# Reshaping a nanobody against PqqD, swap by swap

The target, coenzyme PQQ synthesis protein D (PqqD) from Hathewaya histolytica: MKRGNNIKRNDNFLLYVPHIKHKEWELRKGNIVLFFRHDKVIEKVMAWLFNKPTVTDIKLDKISSQVWLLIDDKKNILEIAEKIRENTKDNLEISSKRLILFLRYLCSKGWIYFTK

The starting binder, a nanobody: QVQLVESGGGSVQAGGSLRLSCAASGYTSSLVRMGWFRQAPGKEREGVAALSLFFGRPYYADSVKGRFTVSLDNAKNTVYLQMNSLKPEDTALYYCAAREDYSSDWSDPETYDYWGQGTQVTVSA

Folding the sequences together gives this model.
Amino acid sequence: MKRGNNIKRNDNFLLYVPHIKHKEWELRKGNIVLFFRHDKVIEKVMAWLFNKPTVTDIKLDKISSQVWLLIDDKKNILEIAEKIRENTKDNLEISSKRLILFLRYLCSKGWIYFTK
Amino acid sequence: QVQLVESGGGSVQAGGSLRLSCAASGYTSSLVRMGWFRQAPGKEREGVAALSLFFGRPYYADSVKGRFTVSLDNAKNTVYLQMNSLKPEDTALYYCAAREDYSSDWSDPETYDYWGQGTQVTVSA
């Protein structure tokens, strides 16, 4: 079986470690729920004026929640991909590509960050 | 910002097959789910199938389970709907829809942010 040498060139990023940046979340029946508080004075005034909630939430699906729970400040992206592969029924290369897309999405939202 | 273009509709006899495609363009990196809805004349728009764009988890209406398959081509940002064993009651205008937010029901059309123009599927007896 040939190892993932082609992955290694893109894959200094696969050795990066993700970290949770958004600290307000909880696990509900296997789904991660992220909470976002809009409780600054101006946000409270705007919520009152426009009848909008001051706390919003985002619920991750089951597989995305499993990925979130694997972000432990220690596992790199490749190690997380190995753990997720069994649930996606894809080979490791496909799982790594999908995982990278998801993690970059989370980073673009400011919910996680990476270290080398 | 996101444009959705459906293709693959047409007319077919009952028992036949069609494959719909929905290509997404624009700022597609923010999308988390794409789905298919349909609307027959005089009926409300209903969810048919949907797919999580990161991990490929499919969702299906009970009326199409076992007959329809939704799939994803990551390289092309394209979602497909393979429709087999078509019935006259599948006749409808089929819409592709896409969503940026993670927390929602897959089948509620009001939660989708972007819509295609629709492609007609007609199944004759």

The site combines a helical surface, including target I63, R98, L101, F102 and Y105, with a strand and loop spanning target D57 to D61. At the start, binder F54 and F55 in CDR2 rest against the helices, while binder Y102 in CDR3 reaches from the helices to the loop. Numbering is sequential along each chain, with no antibody scheme.

Every structure and outcome here is computed, not measured. Each variant is compared with the parent sequence, the best design so far.

## Y to I at position 102

Q: What happens when this CDR3 ring becomes a branched aliphatic side chain?

A: Predicted affinity increases, and the swap is kept. Binder I102 still touches target F102 and Y105 and adds W111, giving up L60 and a hydrogen bond to S64. Binder S104 gains hydrogen bonds to the target K59 backbone, so the smaller residue may let CDR3 settle against the strand.

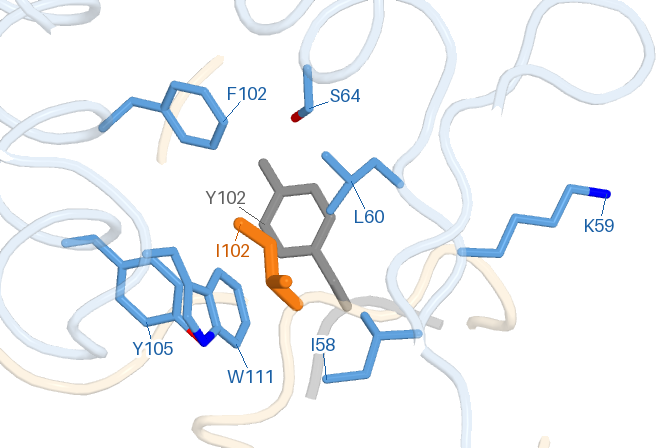
Y to I at position 102, old side chain gray and new orange, with target residues including F102, Y105 and W111 in blue. The close-ups each come from a single predicted structure, whose polar contacts are dashed; the text follows the consensus of the predictions, so the two can differ.

## F to Y at position 54

Q: How does an added hydroxyl fare in CDR2?

A: Predicted binding is greatly reduced. Binder F54 lies against target L101, F102 and Y105, whereas the variant cannot be placed reliably. This greasy patch probably has no room or partner for the hydroxyl.

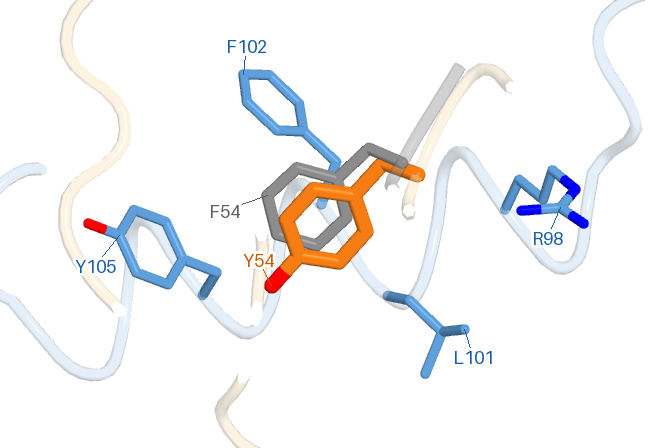
F to Y at position 54, beside target R98, L101, F102 and Y105.

## R to K at position 33, F to V at 55, Y to I at 59, E to Y at 100

Q: What comes of changing all three CDRs together?

A: The variant underperforms badly in silico, with no dependable pose. In the parent, binder R33 and Y59 make polar contacts with target D61, binder F55 meets target I63, R98 and F102, and the binder E100 backbone bonds to target Y105. No single swap can be blamed.

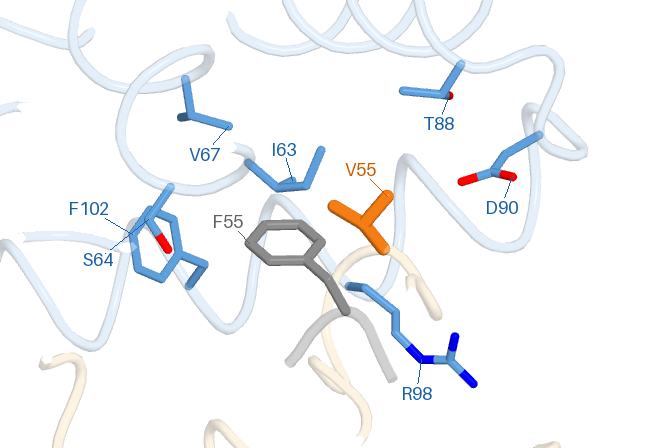
F to V at position 55, with target residues including I63, R98 and F102.

## I to D at position 102

Q: How does a carboxylate compare with isoleucine here?

A: Predicted affinity decreases sharply, and no convincing complex emerges. Binder I102 sits among target F102, Y105 and W111, where burying a charge likely costs too much.

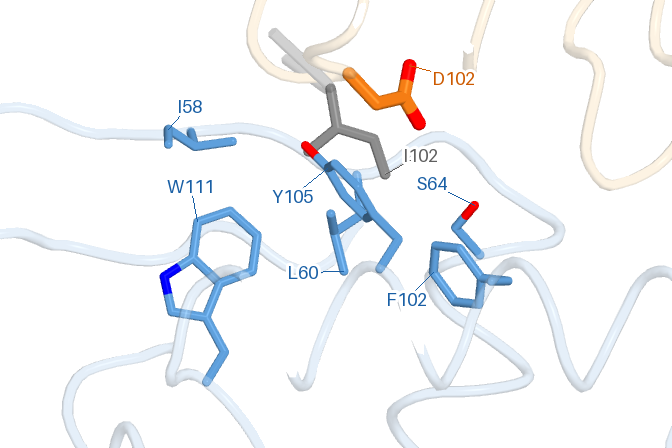
I to D at position 102, near target F102, Y105 and W111.

## R to T at position 57

Q: What does a short, neutral side chain do at this CDR2 position?

A: It outperforms the parent sequence in silico and is carried forward. Binder R57 has no stable partner, while T57 nestles against target D61 and hydrogen bonds to it, suggesting that a short donor fits better. The pose shifts, taking binder I102 away from target F102 and W111.

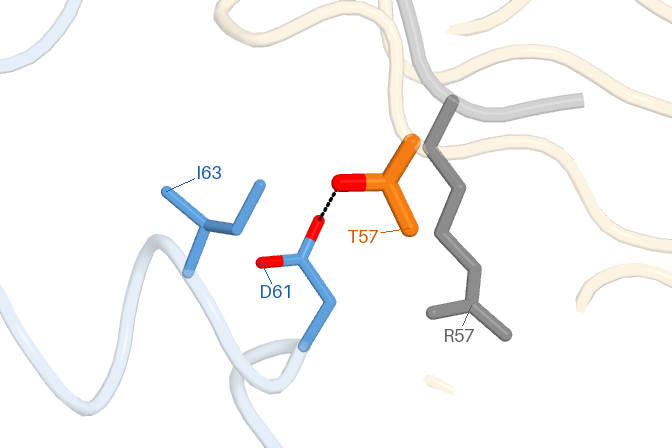
R to T at position 57, with target D61 and I63.

## F to L at position 54, F to Y at 55, E to Y at 100, S to E at 104

Q: What if both CDR2 phenylalanines change alongside CDR3?

A: The result is far inferior by the score and has no trustworthy pose. Disturbing the rings that cover target F102 is a plausible cause, though the swaps are not separated.

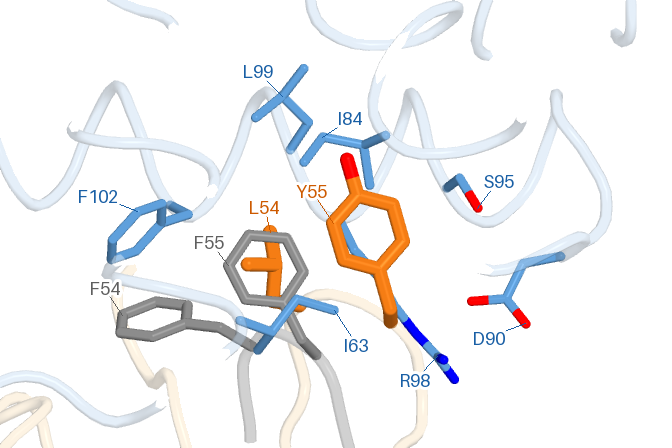
F to Y at position 55 and F to L at 54, near target I63, R98, L99 and F102.

## I to F at position 102

Q: How does a ring without a hydroxyl fare here?

A: Predicted binding is reduced. Binder I102 touches target Y105, and the phenylalanine adds target L60, S64 and F102. However, binder T57 loses its hold on target D61, so the extra bulk may come at CDR2's expense.

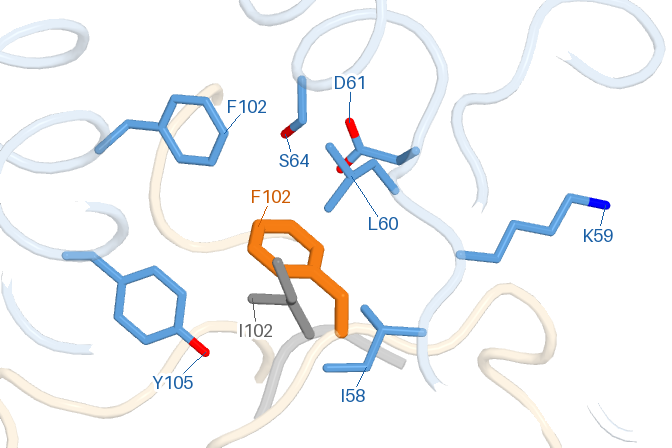
I to F at position 102, among target L60, D61, S64, F102 and Y105.

## D to E at position 101

Q: What difference does one more methylene make in CDR3?

A: Predicted affinity increases, giving a new parent sequence. Binder D101 only grazes target Y105, but E101 forms a salt bridge with target K109. The charge is the same, so reach is the likely explanation.

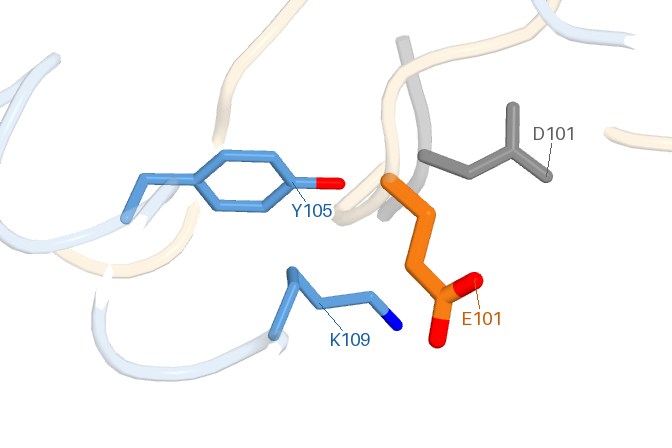
D to E at position 101, with target Y105 and K109.

## G to Y at position 56, E to G at 101, I to F at 102, S to G at 104

Q: What follows from introducing two rings and two glycines?

A: Predicted affinity decreases steeply. Binder Y56 meets target R98, and the ring at 102 meets target F102. But the pose shifts, and the links to target K109, K59 and D61 disappear. Added packing apparently cannot replace those polar contacts.

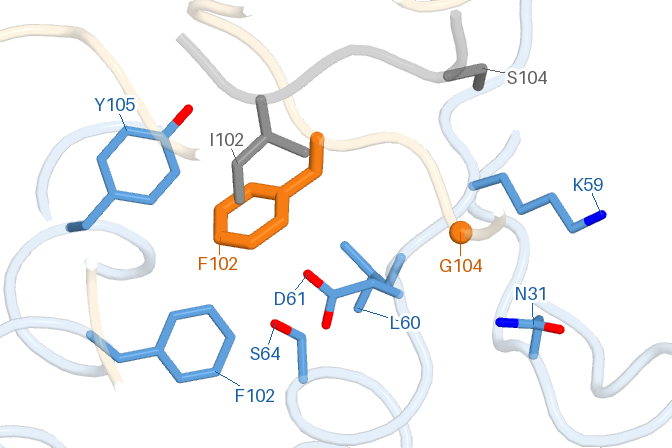
I to F at position 102 and S to G at 104, near target K59, L60, F102 and Y105.

## S to Y at position 104

Q: How does a large side chain do beside the target strand?

A: It underperforms in silico. Like serine, binder Y104 bonds to the target K59 backbone, and it also leans on target K59 and D61. Binder T57 loses D61, hinting that the two loops compete for that spot.

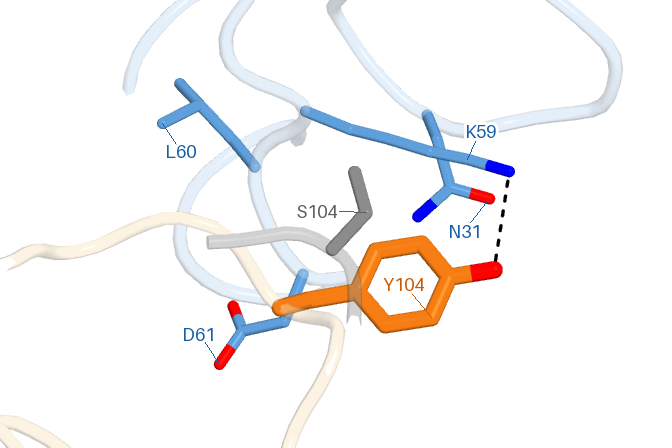
S to Y at position 104, with the old binder laid onto the new pose, beside target N31, K59, L60 and D61.

## S to D at position 29

Q: What does an acid in CDR1 do?

A: Predicted binding is essentially unchanged, so the parent stays. Binder S29 has no lasting contact, while D29 touches target R3 and bonds to its backbone. A contact so near the chain's end may be too mobile to matter.

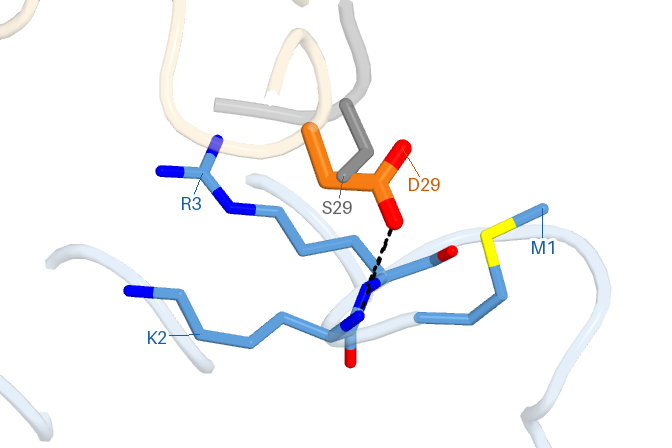
S to D at position 29, with target M1, K2 and R3.

## F to S at position 54, F to L at 55, E to A at 101, S to R at 103

Q: What happens when three side chains shrink and one grows?

A: Predicted binding is much reduced, and the pose becomes uncertain. The swaps remove both rings facing the target helices and the acid paired with target K109, although their separate costs are unknown.

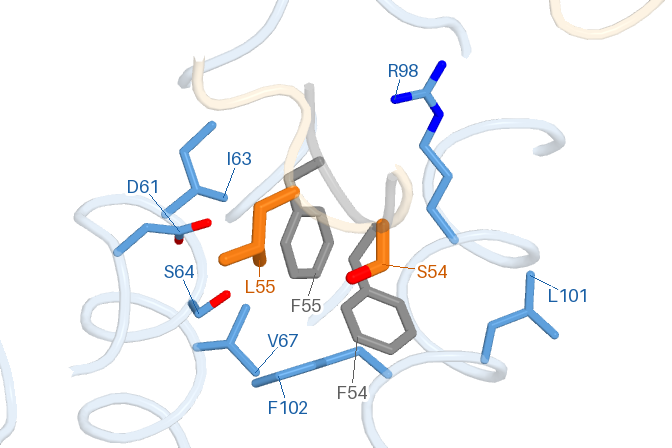
F to L at position 55 and F to S at 54, laid onto the parent's pose, near target I63, R98, L101 and F102.

## I to F at position 102, alongside E101

Q: How does this swap behave in the current parent sequence?

A: It is again inferior by the score. The ring gains target F102 but loses target I58 and a backbone hydrogen bond to target Y105. Once more, binder T57 stops hydrogen bonding to target D61, consistent with bulk here unsettling CDR2.

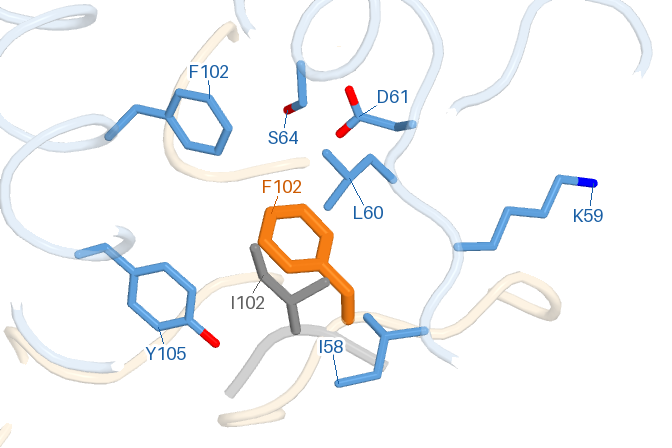
I to F at position 102, with target I58, L60, D61, F102 and Y105.

## W to F at position 106

Q: Does ring size matter at this CDR3 position?

A: The variant is about level in silico and is not kept. Neither residue makes steady contact with the target, which probably explains the tie.

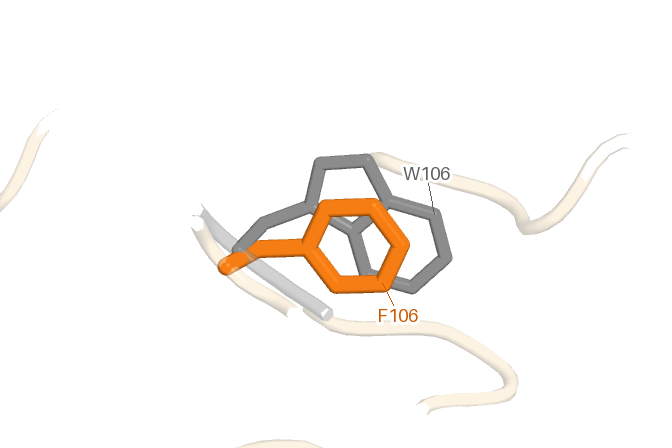
W to F at position 106, with no target residue close enough to draw.

## R to D at position 33, G to E at 56, S to G at 103, E to D at 110

Q: How does a more acidic binder with a relocated glycine fare?

A: Predicted binding is improved, and all four swaps are kept. Binder G56 merely brushes target R98, whereas E56 lies along it and forms a salt bridge. Binder G103 pairs backbone to backbone with target K59, while binder S104 trades its K59 bond for contact with target D57. Positions 33 and 110 have no steady contacts before or after, so 56 and 103 are likelier contributors, but neither is isolated.

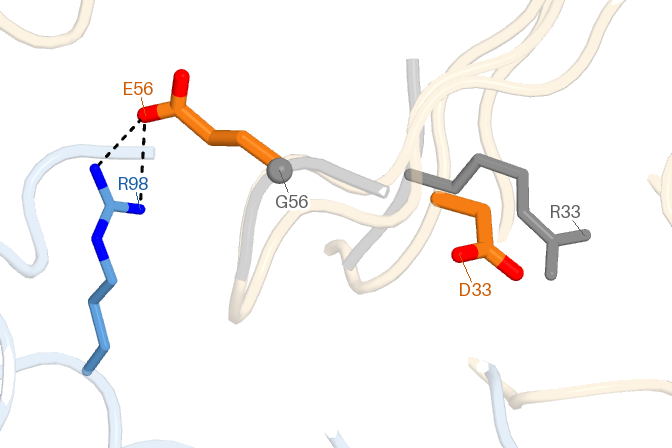
G to E at position 56 and R to D at 33, with target R98.

## E to T at position 100

Q: What is the effect of removing this CDR3 charge?

A: Predicted affinity holds roughly steady, and binder E100 stays. Both residues only skim target Y105, so there seems little to gain or lose.

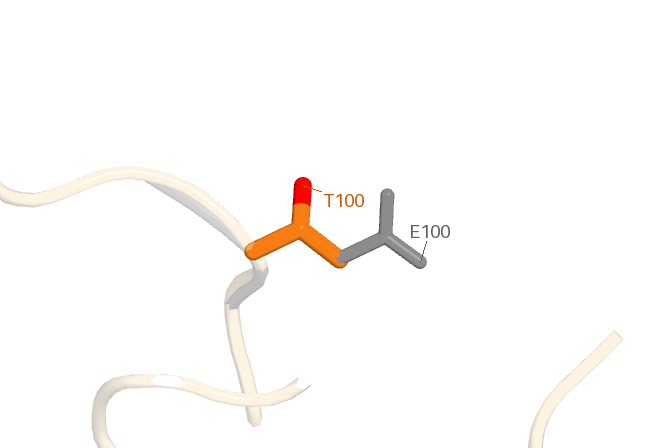
E to T at position 100, with no target residue near enough to show.

## T to S at position 57

Q: Does threonine's methyl group matter?

A: The two are comparable by the score, so binder T57 remains. Serine keeps the packing and hydrogen bond with target D61, suggesting that the shared hydroxyl is what counts.

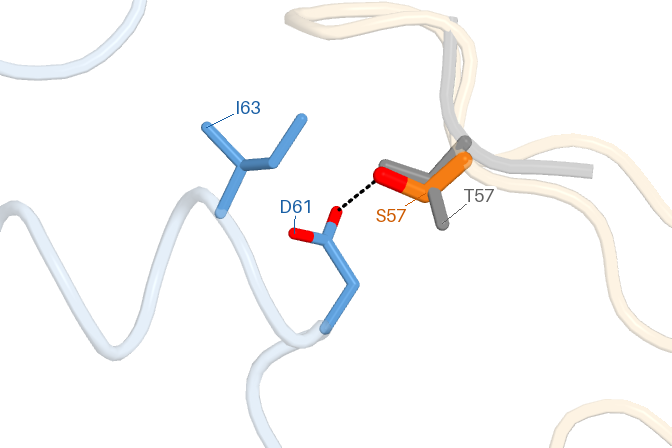
T to S at position 57, beside target D61 and I63.

## S to V at position 104

Q: What about a small hydrophobic residue next to the strand?

A: Predicted affinity decreases. Binder S104 rests on target D57, but V104 hardly reaches it, and binder I102 loses target L60. Valine's branching may distort the loop.

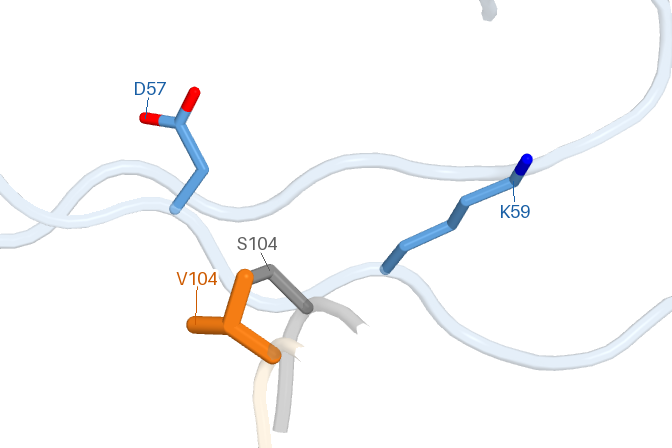
S to V at position 104, with target D57 and K59.

## The resulting design

The best design overall: QVQLVESGGGSVQAGGSLRLSCAASGYTSSLVDMGWFRQAPGKEREGVAALSLFFETPYYADSVKGRFTVSLDNAKNTVYLQMNSLKPEDTALYYCAAREEIGSDWSDPDTYDYWGQGTQVTVSA

It carries binder D33, E56, T57, E101, I102, G103 and D110. It far outperforms the start in silico, and its interface is modelled with confidence.

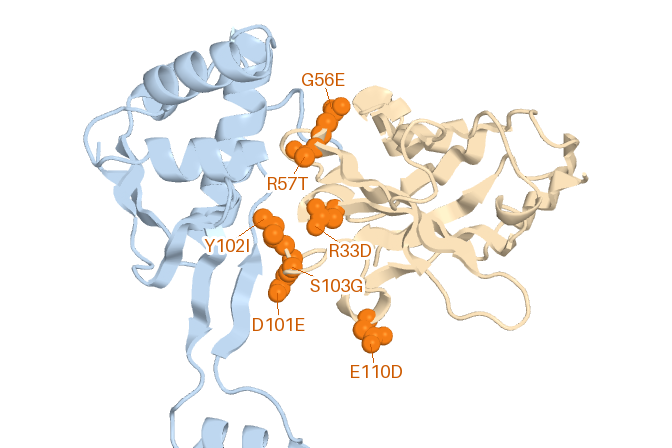
The whole final complex, target pale blue and binder pale orange, with side chains that differ from the start as orange spheres.

## What PqqD wants from a binder

The predictions favor a hydrophobic center: binder F54 on target L101, F102 and Y105, binder F55 on the patch around target I63, V67, L99 and F102, and a compact binder I102 against target I58, L60 and Y105. The case for F55 is less direct, since it only changes alongside other residues.

Around that center, they favor acids long enough to reach the target's basic residues, with binder E101 facing K109 and, less certainly, binder E56 facing R98. A small hydroxyl residue at binder 57 suits target D61, while binder G103 and S104 fit along the target strand.

They disfavor tyrosine at binder 54, aspartate or an aromatic ring at 102, and tyrosine or valine at 104. Extra packing is a poor trade in these models when it costs the hydrogen bond to target D61.